The target was an EexN family lipoprotein from Moraxella.

Target sequence: MKKLAIFTITLLSLTACKQETYTVDFLKENEQKRNEVLEACKQNKQSDENCNNANEAQTRIKSEEFKKSMFEKPNSK

Starting nanobody binder, numbered sequentially along the chain: QVQLQESGGGLVQAGGSLRLSCAASGRTFSILYMGWFRQAPGKEREFVAAVSWSDGSTYYADSVKGRFTISRDNAKNTVFLQMNSLKPEDTAVYYCAGLVLVLSGRVVEAYTYWGKGTQVTVSS

Computed backbone of the complex, before any changes:
């Protein structure tokens, strides 16, 4: 009688991917989420898509702020 | 990281001209905007002119339109302000300002940098 090899099938974890996809527009309007994504990007814990979108969102916000300073009167903060 | 250096200020008679320059230097940066602000004694700093690095769009305060021209040299990270038909009320310290992107790992950070200023004095 031949001995049967018992295969132990290790179930690969089906852990849910924690990487939700965020749009540039969403990240512009949600400062808390934008900062979370940017911090995760610094730690290499975020998708390329979300990091690109967070960088773009931050860039657009800073550009809008700089342009606003061109047209604001002195002391009109 | 990034430094802005102004030059070209000085004393000039009313109706005269001056050309200001501002060069950006440092490592690993991209310019979004560069421009000029000014501050006269006892007054708040005010916008003068700016140029977008992406499309070359120019912006001017109403008080300088038609007299001042902003231009850039992309290869040298330099902005210029040609100031014509100068008036005594143009007397101020002129500050170069730049909105600059700096790469920090996978993150792009945007900062506004300021030069130390250059004095422009227009005598009557």
């Amino acid at each position: 009688m031949k001995k049967l090899a018992i295969f132990t099938i290790t179930l690969l974890s089906l852990t849910a991917c924690k990487q939700e996809t965020y749009t540039v527009d969403f990240l512009k309007e949600n400062e808390q989420k934008r900062n979370e994504v940017l911090e995760a990007c610094k730690q290499n814990k975020q998708s390329d898509e979300n990091c690109n979108n967070a960088n773009e969102a931050q860039t657009r916000i800073k550009s809008e702020e700089f342009k606003k300073s061109m047209f604001e009167k002195p002391n009109s903060k | 990281q990034v430094q802005l250096q102004e030059s070209g200020g000085g004393l000039v008679q009313a109706g005269g001209s001056l050309r200001l320059s501002c060069a950006a230097s440092g490592r690993t940066f991209s310019i979004l905007y560069m421009g000029w602000f000014r501050q006269a004694p006892g007054k708040e700093r005010e916008f003068v002119a700016a140029v977008s690095w992406s499309d070359g769009s120019t912006y001017y305060a109403d008080s300088v339109k038609g007299r001042f021209t902003i231009s850039r040299d992309n290869a040298k990270n330099t902005v210029f302000l040609q100031m014509n038909s100068l008036k005594p009320e143009d007397t101020a310290v002129y500050y170069c300002a730049g909105l600059v992107l700096v790469l920090s790992g996978r993150v792009v950070e945007a900062y506004t940098y300021w030069g130390k200023g250059t004095q422009v004095t227009v005598s009557s």

All structures and binding effects described here came from computation rather than measurement.

## Variant 1

Leu99Ile+Arg106Tyr+Ala110Glu altered the binder's CDR3. Leu99 had rested against target Lys62, Ser63 and Phe66, and Ala110 against Lys62. Arg106 had formed a salt bridge with target Asp48 and hydrogen bonds with Gln46 and Asn55.

The variant came out far behind in the prediction, and the starting sequence remained the parent. No reliable pose emerged. Removing the charge paired with Asp48 was a plausible cause, but the edits were not separated.

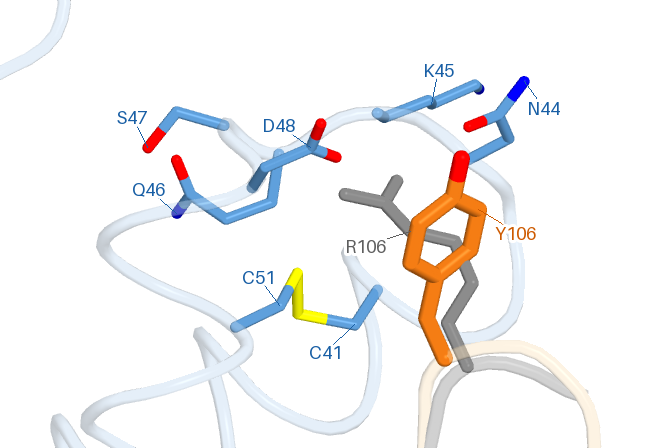
Arg106Tyr near target Gln46 and Asp48, with the old side chain in gray, the new one in orange and target residues in blue. Throughout, dashed lines are the polar contacts of just the one model drawn; only those that persist from model to model count as bonds in the text.

## Variant 2

Leu99Ile+Ala110Pro+Thr112Gln changed the CDR3 residues lying against target Lys62, Ser63 and Phe66. Thr112 had contacted Phe66.

The predicted effect was positive, and this became the parent sequence. Ile99 kept Lys62 and Phe66, Pro110 reached target Gln58 as well as Lys62, and Gln112 made only light contact. Binder Phe37 met Phe66, and the Val108 backbone gained a hydrogen bond to Gln58, although some contacts elsewhere lapsed. Proline may have stiffened the loop in a suitable shape, but no edit could be credited alone.

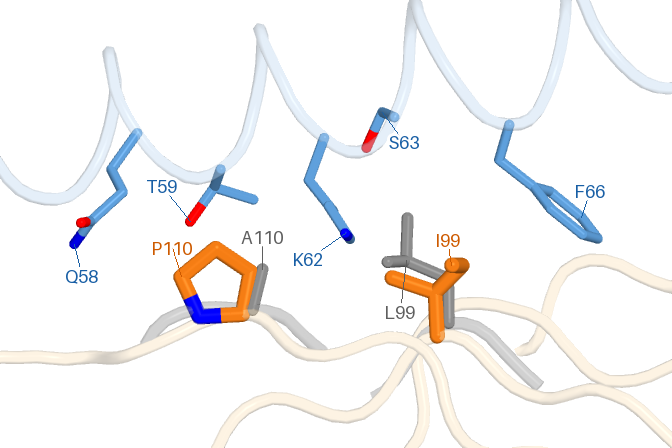
Leu99Ile and Ala110Pro beside target Gln58, Lys62 and Phe66.

## Variant 3

Ser30Gly+Tyr33Glu lay in CDR1. Ser30 had no lasting target contact, whereas Tyr33 had lain across target Ser63, Phe66, Lys67 and Met70.

This pair came out ahead in the prediction and was carried forward. Glu33 hydrogen-bonded to Ser63 and formed a salt bridge with Lys67 while staying against Phe66. Gly30 remained off the interface. A carboxylate probably suited the neighbouring hydroxyl and amine, though a contribution from glycine could not be excluded.

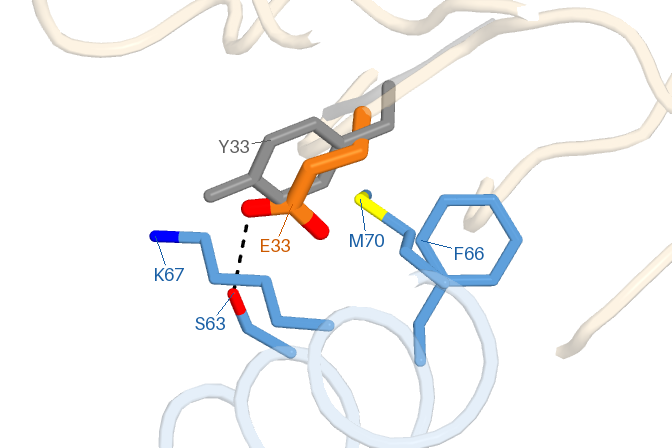
Tyr33Glu among target Ser63, Phe66, Lys67 and Met70.

## Variant 4

Arg106Lys replaced the CDR3 residue that paired with target Asp48 and bonded through its backbone to Asn55.

The prediction was essentially unchanged, and the parent sequence was kept. Lys106 preserved both interactions, suggesting that positive charge mattered more than arginine's particular shape. Elsewhere, binder Glu33 lost its salt bridge and Ala50 its contact with target Met70.

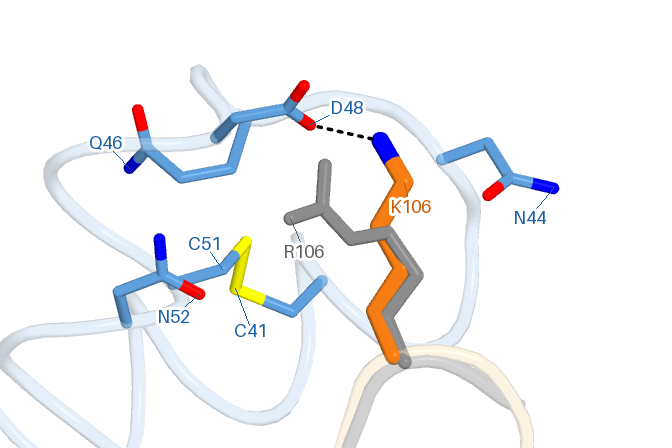
Arg106Lys near target Gln46 and Asp48.

## Variant 5

Gln112Asn shortened a CDR3 side chain that had touched target Phe66.

The predicted effect was neutral, so Gln112 stayed. Asn112 only grazed target Lys62, which suggested that the Phe66 contact contributed little. The salt bridge from binder Glu33 again disappeared without evident cost.

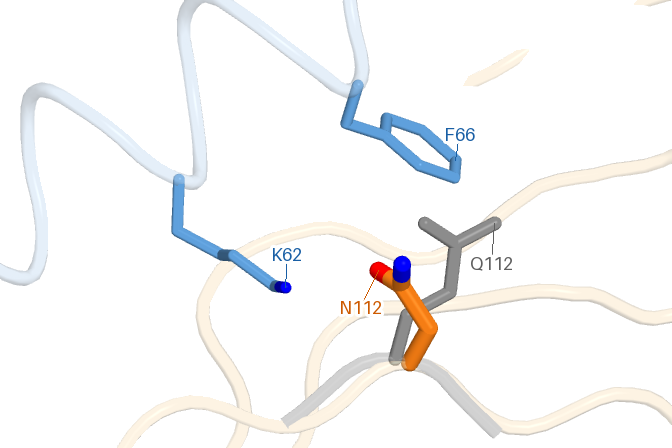
Gln112Asn beside target Lys62 and Phe66.

## Variant 6

Glu33Lys+Gly98Ala+Val107Ile spanned CDR1 and CDR3. Glu33 had bonded to target Ser63 and Lys67, Gly98 had brushed Phe66, and Val107 had sat against Leu38 and Lys42.

A strongly negative predicted effect left the parent sequence in place. The pose shifted, with Lys33 bonding to the target backbone at Phe66 and Ser69, and both Lys33 and Ala98 meeting Phe71. Ile107 kept valine's partners. Repulsion between Lys33 and target Lys67 may have driven the shift, although the other edits could have contributed.

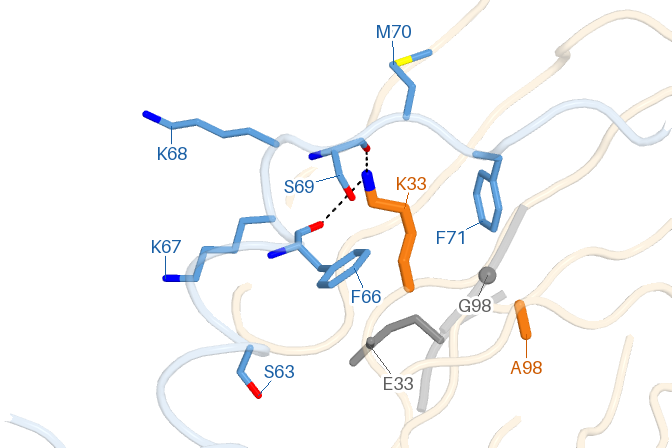
Glu33Lys and Gly98Ala near target Phe66, Lys67, Ser69 and Phe71.

## Variant 7

Arg106Tyr+Val107Gly+Pro110Glu fell within CDR3. Arg106 had engaged target Asp48 and Asn55, Val107 had contacted Leu38 and Lys42, and Pro110 had covered Gln58, Thr59 and Lys62.

In the prediction the variant fell far behind, and it was dropped. It could not be placed on the target with confidence. The edits removed a positive charge, a hydrophobic side chain and a backbone constraint at once, and any of these losses could have mattered.

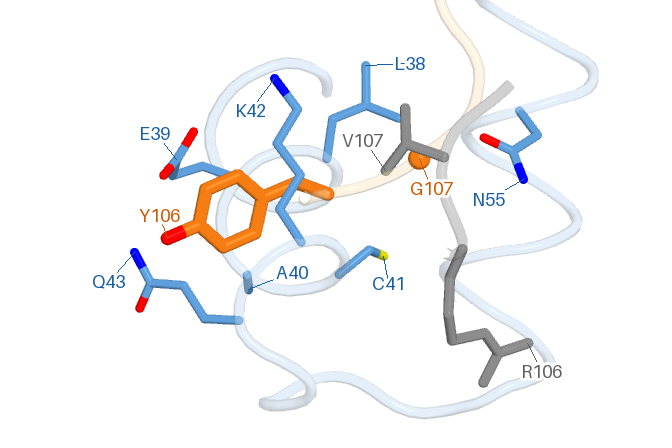
Arg106Tyr and Val107Gly, laid onto the parent's pose, near target Leu38, Cys41, Lys42 and Asn55.

## Variant 8

Gly98Asn added a side chain at a CDR3 position that had only skimmed target Phe66.

The predicted effect was sharply negative, and glycine was retained. No dependable pose was found. The loop may have needed glycine's backbone freedom, or the polar amide may have fitted poorly beside the aromatic ring.

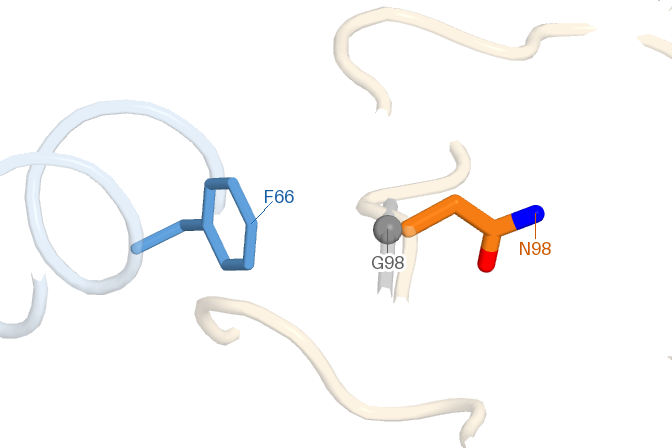
Gly98Asn, laid onto the parent's pose, beside target Phe66.

## Variant 9

Arg106Tyr+Val107Leu replaced the CDR3 neighbours that had contacted target Asp48 and Asn55 (Arg106) and Leu38 and Lys42 (Val107).

The pair came out far behind in the prediction and was not kept. Tyr106 lay against target Asn44 with no salt bridge, while Leu107 added Cys41 to valine's contacts. Binder Val108 lost its side-chain contact with Asn55 and its hydrogen bond to Gln58. The loop appeared to have loosened from the target helix.

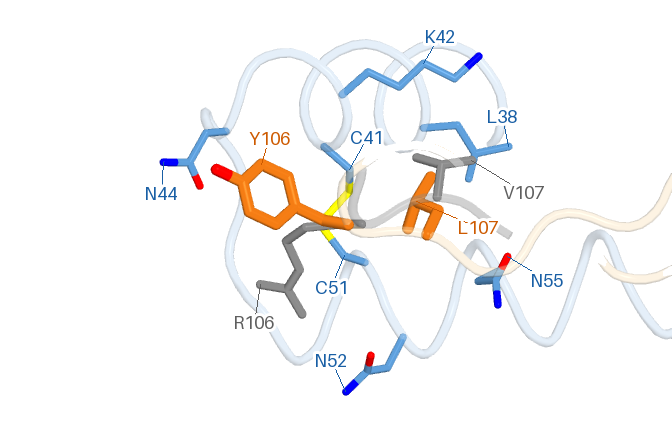
Arg106Tyr and Val107Leu near target Leu38, Cys41, Lys42 and Asn44.

## Variant 10

Ile99Asp put a carboxylate in CDR3 where isoleucine had nestled against target Lys62 and Phe66.

Ile99 was retained after a large negative predicted effect. The variant had no trustworthy pose. Despite the nearby lysine, this site probably called for a nonpolar group against the Phe66 ring and the hydrocarbon stem of Lys62.

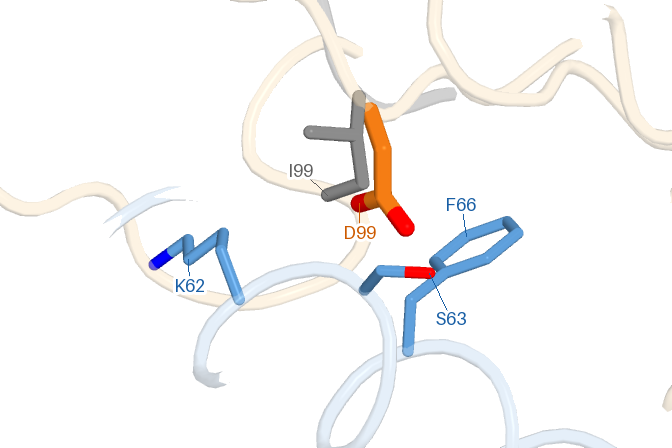
Ile99Asp, laid onto the parent's pose, near target Lys62, Ser63 and Phe66.

## Variant 11

Val107Leu was tested alone, at the CDR3 position facing target Leu38 and Lys42.

It came out behind in the prediction, and the parent sequence stood. Leu107 again reached target Cys41, but backbone hydrogen bonds from binder Arg106 to Asn55 and from Val108 to Gln58 were lost. The longer side chain probably displaced the loop. The larger deficit of variant 9 implied that Arg106Tyr carried its own cost.

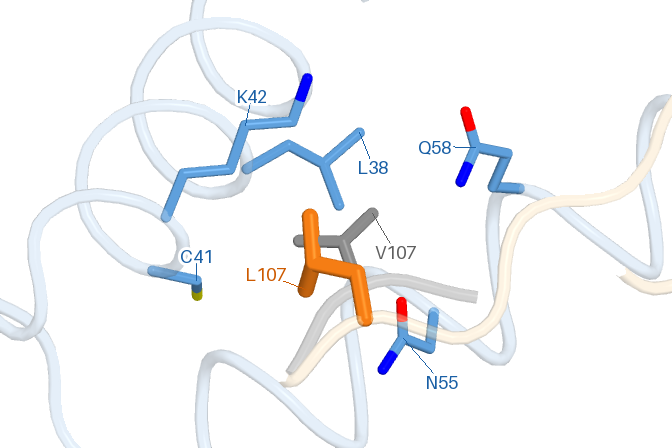
Val107Leu among target Leu38, Cys41, Lys42, Asn55 and Gln58.

## Variant 12

Leu32Ala trimmed a CDR1 side chain that had leaned on target Thr59.

The predicted effect was positive, making this the new parent sequence. Ala32 made only faint contact with target Thr59 and Ser63. The contacts did not explain the gain, though a small residue may have been easier to accommodate beside these polar groups.

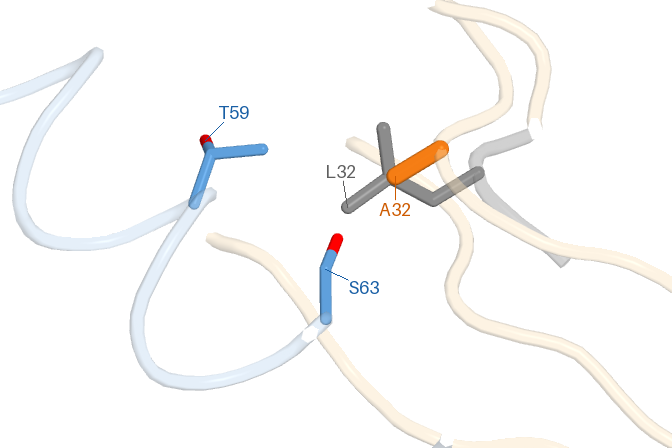
Leu32Ala beside target Thr59 and Ser63.

## Variant 13

Ala97Leu+Ile99Tyr enlarged two CDR3 residues. Ala97 had just reached target Phe66, and Ile99 had contacted Lys62 and Phe66.

The prediction put this variant far behind, and neither edit was adopted. Leu97 pressed on Phe66 and Tyr99 kept isoleucine's partners. However, binder Phe37 lost Phe66, Tyr59 lost target Met70, and Val108 lost its bond to Gln58. The added bulk may have pushed the surfaces apart.

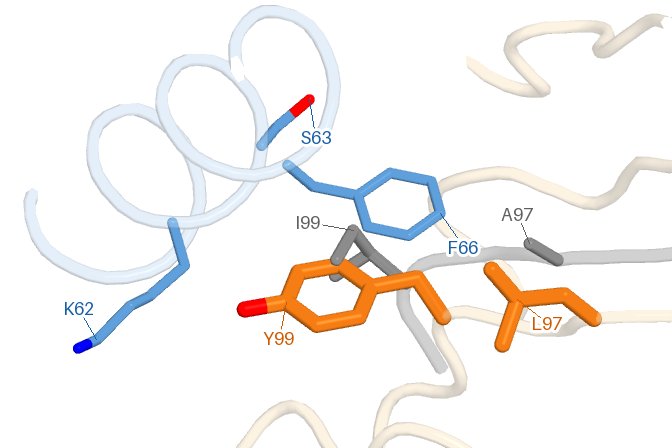
Ala97Leu and Ile99Tyr near target Lys62, Ser63 and Phe66.

## Variant 14

Leu101His+Arg106Gln changed two CDR3 contacts. Leu101 had rested on target Thr59, and Arg106 had bonded to Gln46, Asp48 and Asn55.

The predicted effect was strongly negative, so the parent sequence was unchanged. His101 gained a hydrogen bond to Thr59, but Gln106 merely brushed target Cys41 and Asn44. Loss of the Asp48 salt bridge was the likelier cause, consistent with the lysine and tyrosine variants, although histidine was not tested alone.

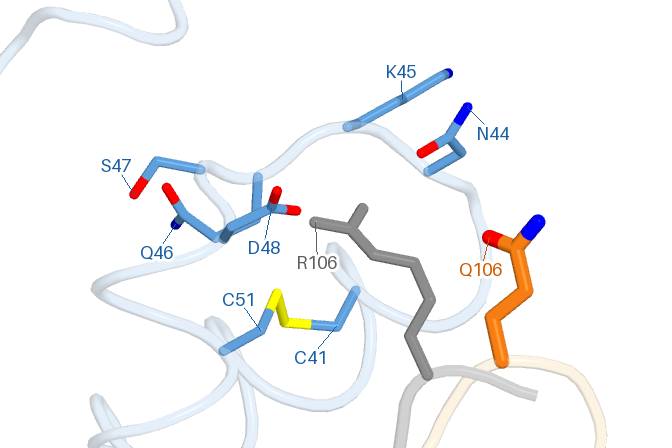
Arg106Gln near target Cys41, Asn44, Gln46 and Asp48.

## Variant 15

Glu33Trp+Ala97Gly+Leu101Ile combined a CDR1 edit with two in CDR3. Glu33 had bonded to target Ser63 and Lys67, Ala97 had grazed Phe66, and Leu101 had contacted Thr59.

This combination was set aside after coming out far behind in the prediction. Trp33 spread over target Ser63, Phe66, Lys67 and Met70 without glutamate's polar bonds. Gly97 and Ile101 made only marginal contact. Binder Arg106 gained target Cys41 and Cys51 but lost its bond to Gln46, and Val108 lost its bond to Gln58. Broader packing apparently did not make up for the lost polar interactions.

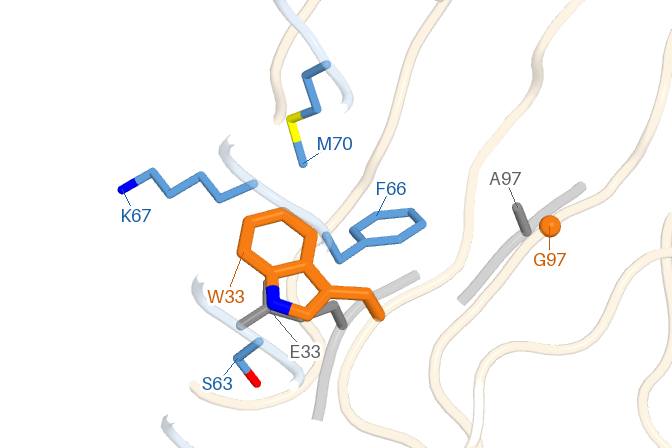
Glu33Trp and Ala97Gly near target Ser63, Phe66, Lys67 and Met70.

## Variant 16

Glu33Asp+Ala50Val+Gly98Tyr touched each CDR. Glu33 had engaged target Ser63, Phe66 and Lys67, Ala50 in CDR2 had met Met70, and Gly98 had lain lightly against Phe66.

The predicted effect was negative, and the parent sequence was retained. Asp33 kept the Ser63 hydrogen bond but not the salt bridge, Val50 stayed on Met70, and Tyr98 had no consistent contact. Binder Ser52 bonded to Lys67 instead, and Phe37 replaced Tyr59 against Met70. The cause was unresolved, but the deficit was milder than with Gly98Asn, arguing against a simple size limit at position 98.

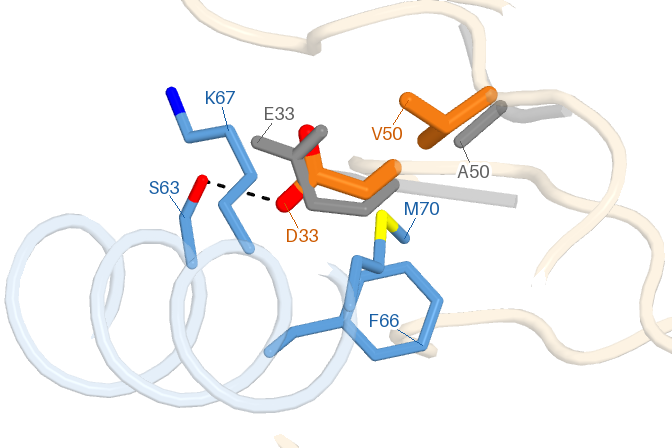
Glu33Asp and Ala50Val near target Ser63, Phe66, Lys67 and Met70.

## Final design and target preferences

Variant 12, carrying Ser30Gly+Leu32Ala+Tyr33Glu+Leu99Ile+Ala110Pro+Thr112Gln, was the best overall. It came out far ahead of the starting nanobody in the prediction, with a confidently modelled interface.

Final sequence: QVQLQESGGGLVQAGGSLRLSCAASGRTFGIAEMGWFRQAPGKEREFVAAVSWSDGSTYYADSVKGRFTISRDNAKNTVFLQMNSLKPEDTAVYYCAGIVLVLSGRVVEPYQYWGKGTQVTVSS

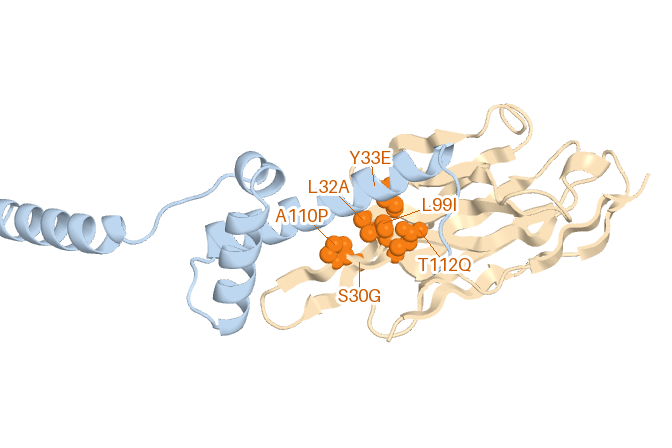
The final complex, with the target in pale blue, the binder in pale orange and side chains that differ from the start as orange spheres.

The predictions favored a CDR3 held by a positive residue, arginine or lysine, at binder position 106 opposite target Asp48, and by backbone hydrogen bonds from positions 106 and 108 to target Asn55 and Gln58. Valine was preferred to leucine at 107, against target Leu38 and Lys42. The best design placed aliphatic Ile99 against target Lys62 and Phe66, Leu101 against Thr59, and Pro110 along Gln58, Thr59 and Lys62.

Outside CDR3, the predictions favored a small residue at binder position 32 and, as part of a paired edit, glutamate at 33 facing target Ser63 and Lys67. Binder Phe37, Phe47, Ala50 and Tyr59 supplied nonpolar cover for target Phe66 and Met70. Position 112 accepted glutamine or asparagine.

The predictions argued against an uncharged residue at 106, aspartate at 99 and asparagine at 98. On evidence from combined edits only, they also disfavored lysine or tryptophan at 33 and added bulk at 97 and 99. Extra packing did not pay off in the predictions when it came at the expense of CDR3's backbone hydrogen bonds.